# Editing a helical minibinder against a ClpX-type ZB domain-containing protein

Our target was a ClpX-type ZB domain-containing protein from Pseudomonadota: MSNEHRSPPPPVIDAARVVSYAFVDDIPYCHVGSLFTDEAMIAQVPRLAIAVGLGAQPGPLVFHCDEEWISLGISDAETVEQAKQAIERIYPGVSERWIDTHVTLEEALAYYDSETAGLKCSFCGKRPFEVEGLIEAPAATICRSCVEEFYGDFQFDGEDEVGN

We began with this 85-residue minibinder: GLELPADVELSDEERELWAELNARYDSSPLLQKELRRIVSIYIFEMVFIAPFAGEKSPEEVEADERRAHEKFARKVRDLYERWFR

Backbone model:
Amino acid sequence: MSNEHRSPPPPVIDAARVVSYAFVDDIPYCHVGSLFTDEAMIAQVPRLAIAVGLGAQPGPLVFHCDEEWISLGISDAETVEQAKQAIERIYPGVSERWIDTHVTLEEALAYYDSETAGLKCSFCGKRPFEVEGLIEAPAATICRSCVEEFYGDFQFDGEDEVGN
Amino acid sequence: GLELPADVELSDEERELWAELNARYDSSPLLQKELRRIVSIYIFEMVFIAPFAGEKSPEEVEADERRAHEKFARKVRDLYERWFR
Repeated sequence: MSNEHRSPPPPVIDAARVVSYAFVDDIPYCHVGSLFTDEAMIAQVPRLAIAVGLGAQPGPLVFHCDEEWISLGISDAETVEQAKQAIERIYPGVSERWIDTHVTLEEALAYYDSETAGLKCSFCGKRPFEVEGLIEAPAATICRSCVEEFYGDFQFDGEDEVGN
Repeated sequence: GLELPADVELSDEERELWAELNARYDSSPLLQKELRRIVSIYIFEMVFIAPFAGEKSPEEVEADERRAHEKFARKVRDLYERWFR
């Protein structure tokens, strides 16, 4: 069997902490609608991961993955239970296969930092998923919020006279 | 930049928000990830959830499609507010 080594997902996929996953490569895929992409890509995925964004995300994401846990497609739901219910319609029987990861936020952040080589704003320490953008220089990075704050700090006396 | 899905229904205001985000697409790996995610979710909703052979009425399909459009628009608005706040 080509699945002799069924490795679990990484703790983080696409800046989201994996909370549950399932192997579905041996479940008959239940085609529920029209597909627009390569049939080989969407006929069946072997791996599913339910994850919660590390940043401000309203609800869980479902990553539809290949055998290397590369996301081939993303769906979302209001809750993990609703995500599992939606996936059951596509992969009947998957409800009995979900494996909880028990990955903590601390563990997910450590993994994220390793994957991004510790990229953070050098001034506030926020990670890429926490900011609206980063400007990188050879020795430092700075996020948009810090740029705006420091620009305000460089104002001289008489700001009220300039601002009207 | 990332192409807006051809059949998505957005207001003029929402199209402008998308355009402002997308203008920064090529220069921002984080924005690339966020916009690709929004598009991927929309495609999944329109391909796997809304259409159905045999179990949904046309009215149910249309309701699911409308829900997918509304979700896309909301995600664009939410991303814009986070990005340009």

The binder's second helix lay across target strands bearing Leu61, His64, Ile74, Ser75 and Asp76, with the target's Asp14 in a nearby loop. Its third helix reached target Asp76, Glu132 and Arg144. Every structure and binding outcome here was computed, and none was measured. Each variant was made from the best design so far, the parent, and compared with it.

## Lys71Arg

Now, when it came to Lys71Arg, predicted binding got worse. The lysine, in the binder's third helix, had formed a salt bridge with target Asp76. Arginine kept the charge, yet the binder could not be placed reliably, so perhaps its broader tip fitted less well. We kept lysine.

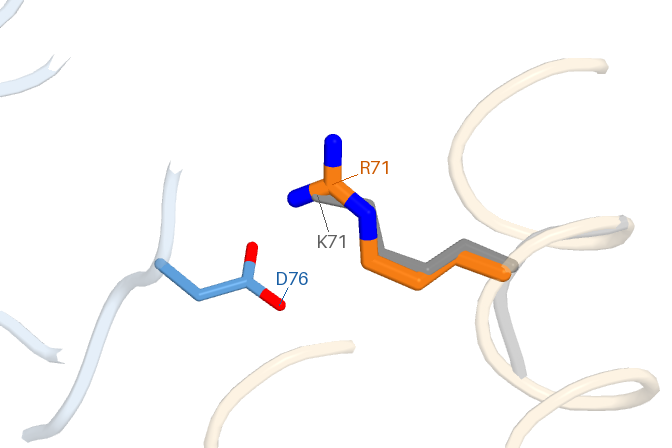
Lys71Arg laid onto the parent's pose by target Asp76, with the old side chain gray, the new one orange and the target blue. These views use one predicted model apiece and draw its polar contacts as dashes; the text follows the consensus of the predictions, so the two can differ.

## Leu30Pro

Next to the parent, the Leu30Pro variant was predicted to bind worse. Leucine, early in the second helix, had only grazed target Pro128 and Val131. With proline the docking became uncertain, possibly because proline lacks a backbone hydrogen-bond donor and can distort a helix. Leucine stayed.

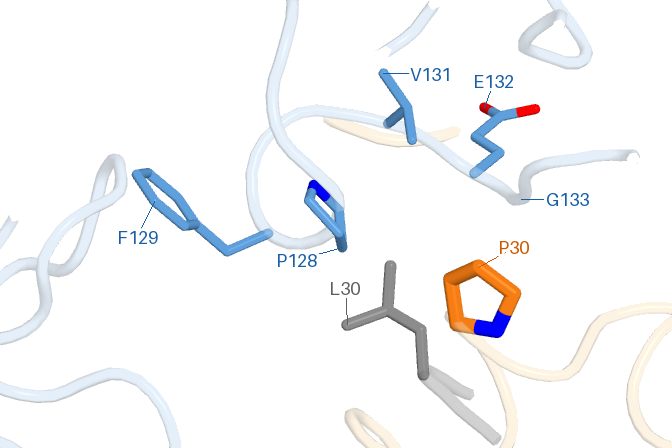
Leu30Pro near target Pro128, Phe129 and Val131.

## Glu45His

Glu45His likely made a poorer binder than the parent. This second-helix glutamate sat close to target Asp76, so you might expect relief from removing a like charge. But histidine gave no dependable complex, which the contacts did not explain, and we kept glutamate.

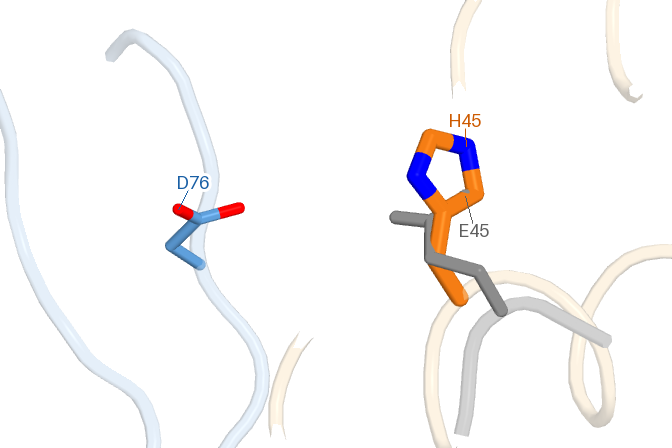
Glu45His beside target Asp76.

## Pro51Thr

With Pro51Thr, predicted binding got far better. Proline, late in the second helix, had no steady target contact, and threonine only brushed target Cys30 and Val32. The pose shifted, however, bringing binder Phe48 against target Ala86 and binder Phe52 against target Cys30. Removing proline plausibly let the helix seat these rings better. This became the parent.

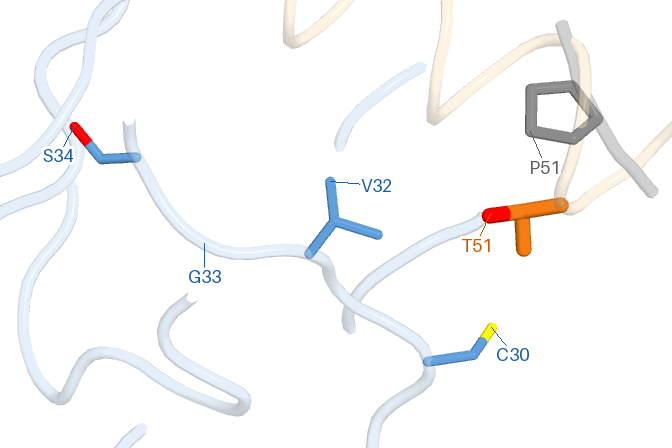
Pro51Thr near target Cys30 and Val32.

## Lys33Arg

Against that new parent, the Lys33Arg variant was predicted to bind better. Lysine, in the second helix, had rested on target Asp14; arginine covered Ala15 too, perhaps thanks to its broad, flat end. Elsewhere, binder Phe44 and Val47 gained packing with target Ile42, and binder Thr51 with target Val32. We carried it forward.

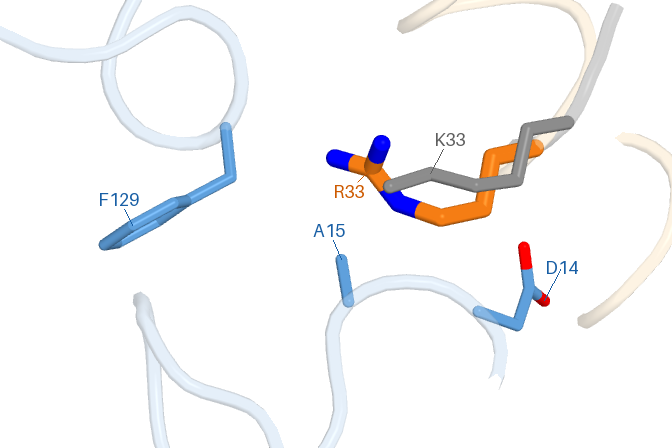
Lys33Arg with target Asp14, Ala15 and Phe129.

## Arg37Tyr

Arg37Tyr likely made a far poorer binder. This second-helix arginine had formed a salt bridge with target Asp14, hydrogen-bonded to its backbone, and lain against target Leu61 and Ile74. Tyrosine left the placement unresolved, presumably because a neutral ring could not combine those jobs. Arginine stayed.

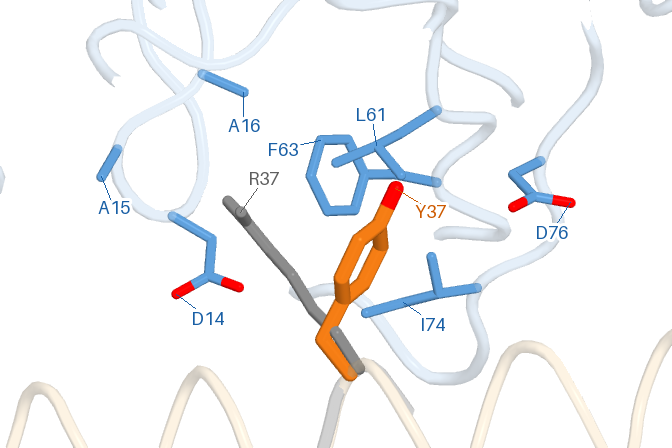
Arg37Tyr laid onto the parent's pose, among target Asp14, Leu61 and Ile74.

## Glu45Lys

When it came to Glu45Lys, predicted binding got far worse. On paper, lysine could turn repulsion from target Asp76 into attraction, yet no reliable arrangement emerged. As with histidine, the contacts offered no explanation, and we kept glutamate.

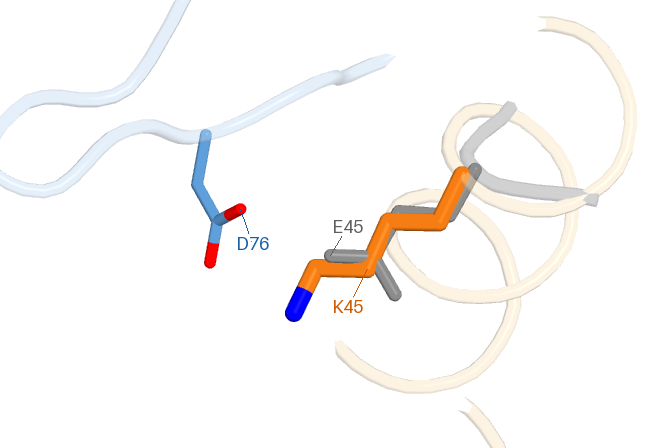
Glu45Lys laid onto the parent's pose, beside target Asp76.

## Ser40Val

Compared with the parent, the Ser40Val variant was predicted to bind far worse. Serine, midway along the second helix, had nestled against target Ile74 and hydrogen-bonded to its backbone. Valine gave no trustworthy docking and was dropped. Either its branched bulk or the missing hydroxyl could have been responsible.

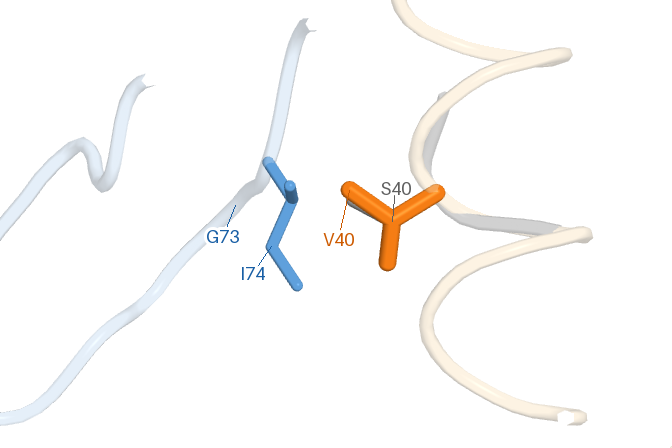
Ser40Val overlaid on the parent's pose, by target Gly73 and Ile74.

## Ser40Ala

Ser40Ala likely made a far poorer binder too. Alanine should fit wherever serine does, but the placement was again uncertain. That pointed to the hydroxyl's bond to the backbone of target Ile74, which neither replacement could make. Serine stayed.

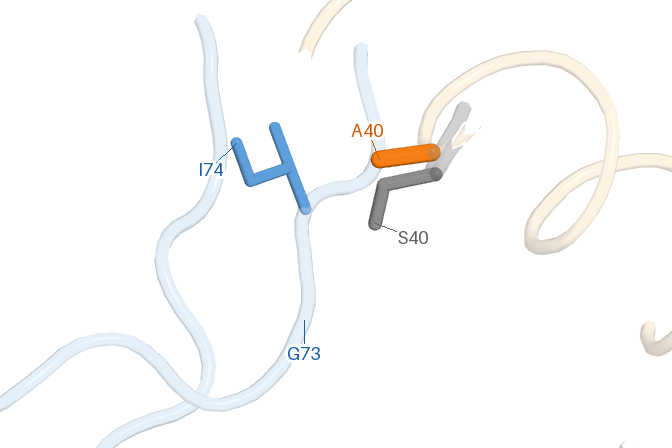
Ser40Ala overlaid on the parent's pose, by target Gly73 and Ile74.

## Phe44Leu/Arg82Val

With Phe44Leu/Arg82Val, predicted binding got far worse. The second-helix phenylalanine had sat among target Ile42, His64, Ser75 and Ile90, while the third-helix arginine only skimmed target Ala56 and Glu132. The variant had no convincing pose. Losing the ring seemed the likelier cause, but neither edit was tried alone, and neither was kept.

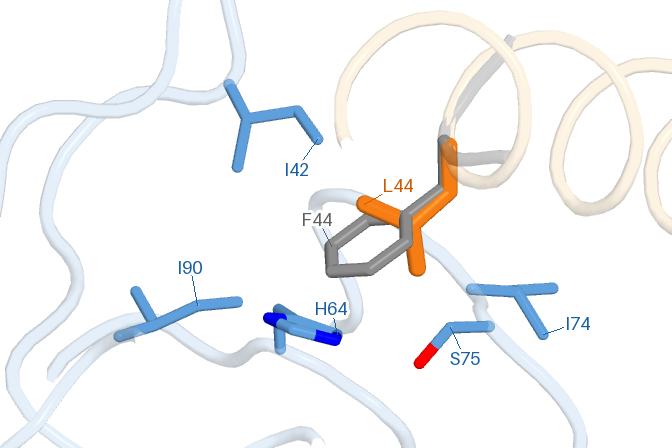
Phe44Leu laid onto the parent's pose, among target Ile42, His64, Ser75 and Ile90.

## Phe52Tyr

Next to the parent, the Phe52Tyr variant was predicted to bind worse. Late in the second helix, either ring leaned on target Arg89, and tyrosine added a hydrogen bond to its backbone. Perhaps that bond did not repay the cost of stripping water from the hydroxyl. We kept phenylalanine.

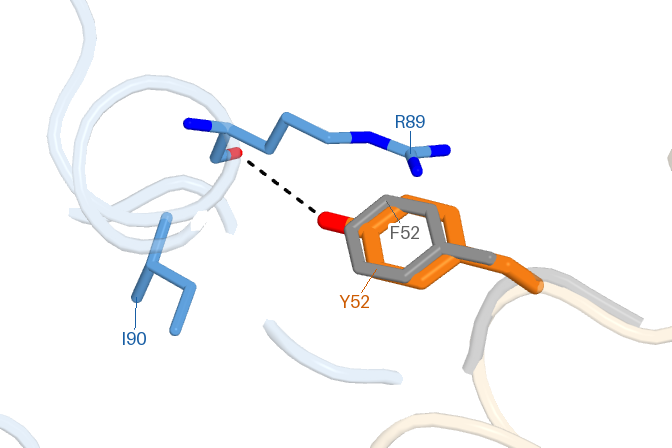
Phe52Tyr with target Arg89 and Ile90.

## Ile41Glu/Arg82Glu

Ile41Glu/Arg82Glu likely made a far poorer binder. The second-helix isoleucine had covered target Ile74, Ser75 and Asp76, with a backbone-to-backbone hydrogen bond to Ile74; binder Arg82 made only glancing contact. The variant could not be docked reliably and was dropped. Burying an acid beside target Asp76 was a plausible cause, though the paired edits left that open.

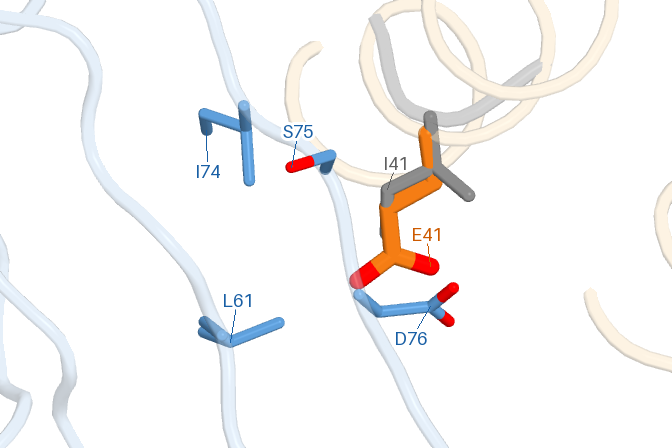
Ile41Glu overlaid on the parent's pose, by target Ile74, Ser75 and Asp76.

## Ile41Lys

Now, for Ile41Lys, predicted binding got far worse. Lysine might have paired with target Asp76, but the complex became ill-defined. With both charges faring badly, this stretch of target strand seemed to prefer a nonpolar partner. Isoleucine stayed.

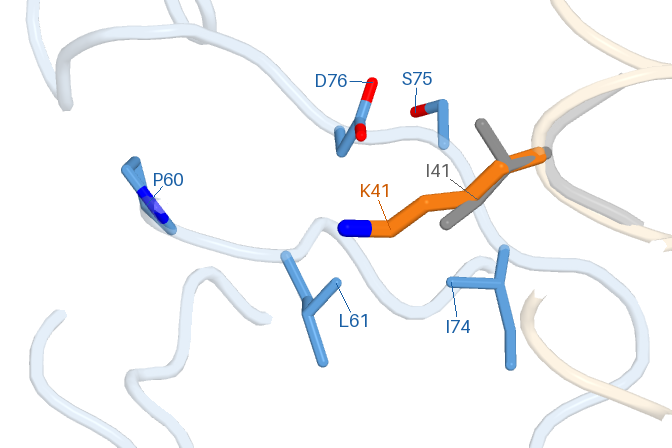
Ile41Lys overlaid on the parent's pose, near target Leu61, Ile74 and Asp76.

## Arg33Asn

Set against the parent, the Arg33Asn variant was predicted to bind worse. Asparagine traded packing on target Asp14 and Ala15 for a hydrogen bond to Asp14, and the backbone of binder Arg85 gained one to target Arg144. Arginine's reach and breadth apparently counted for more, and it stayed.

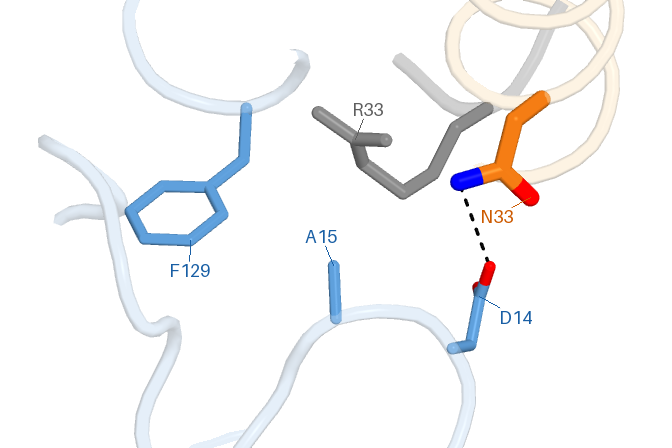
Arg33Asn with target Asp14, Ala15 and Phe129.

## Val47Gly/Trp83Val

Val47Gly/Trp83Val likely made a better binder. In the second helix, Val47 had pressed against target Val32, Leu35 and Ile42, whereas glycine only grazed Val32 and Gly33. In the third, Val83 kept tryptophan's packing on target Glu132 but lost its packing and backbone hydrogen bond with target Arg144. Binder Phe44 also lost target Ile42.

Meanwhile, Arg24 in the binder's first helix gained a salt bridge with target Glu132 and settled against target Arg144, despite their like charges. Smaller side chains may have allowed this rearrangement, though neither edit could be credited alone. Both went forward.

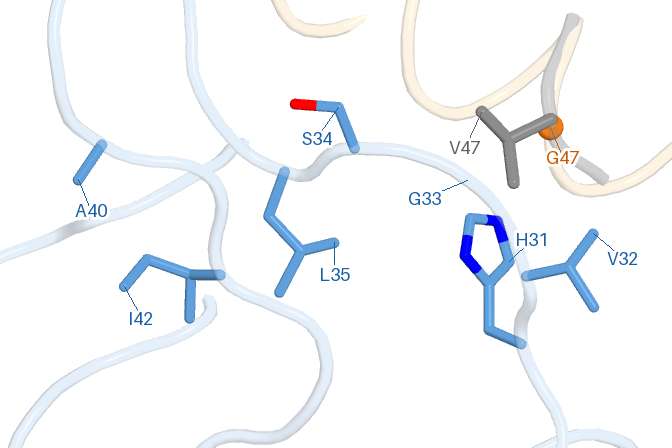
Val47Gly near target Val32, Gly33, Leu35 and Ile42.

## Arg82Glu

With Arg82Glu, predicted binding stayed about where it was. Arginine had only brushed target Gln57 and Phe129, and glutamate made no lasting contact. This hinted that Ile41Glu had driven the earlier pair's loss, although the parent had since changed. We kept arginine.

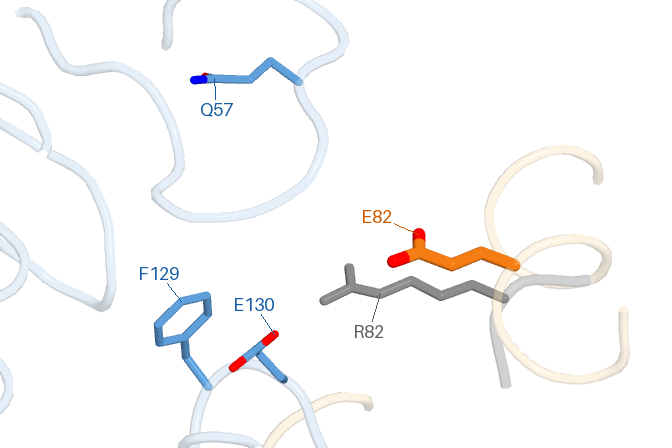
Arg82Glu near target Gln57, Phe129 and Glu130.

## Arg82Asn

Next to the parent, the Arg82Asn variant was predicted to bind about equally well. Asparagine also gave up those light contacts, suggesting that this position contributed little. The parent stood.

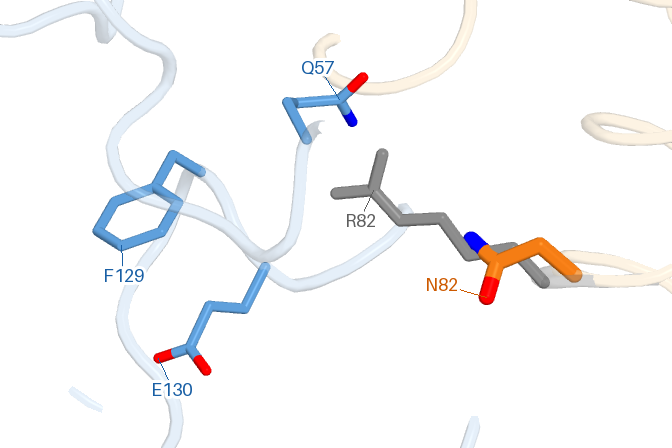
Arg82Asn near target Gln57, Phe129 and Glu130.

## The overall best design and what the predictions favored

The best design carried Lys33Arg/Val47Gly/Pro51Thr/Trp83Val and was predicted to bind far better than the start, with a confidently modelled interface: GLELPADVELSDEERELWAELNARYDSSPLLQRELRRIVSIYIFEMGFIATFAGEKSPEEVEADERRAHEKFARKVRDLYERVFR

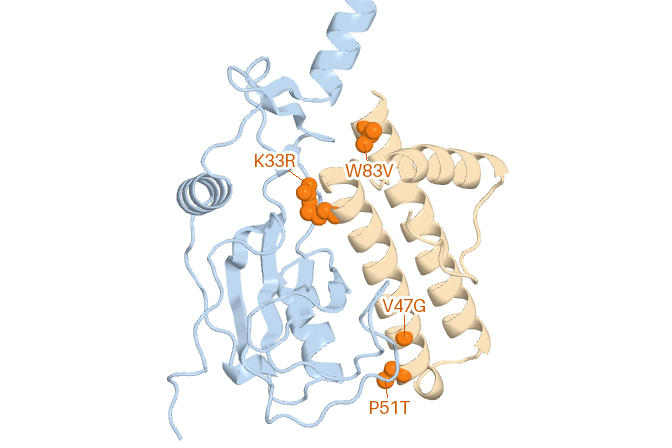
The final complex, with the target pale blue, the binder pale orange and side chains that differ from the start as orange spheres.

So what did this target want? The predictions favored a second helix without proline at 30 or 51, laid across the strand around target Ile74. At its center, they favored binder Arg37 reaching target Asp14, a Ser40 hydroxyl for the strand's backbone, nonpolar Ile41 over the strand, and probably aromatic Phe44 against target His64 and Ile90.

On either side, they favored binder Arg33 over target Asp14 and Ala15, and the rings of binder Phe48 and Phe52 by target Arg89. Salt bridges completed the modelled interface: binder Lys71 and Lys75 with target Asp76, binder Arg24 with target Glu132 and Glu148, and binder Glu55 with target Arg89. Smaller residues at binder positions 47 and 83 were favored as a pair, and position 82 was tolerant.

The predictions argued against charge at binder position 41, losing the hydroxyl at 40 or adding one at 52, tyrosine at 37, asparagine at 33 and arginine at 71. They also argued against histidine or lysine at 45, however inviting the target's neighboring acid looked.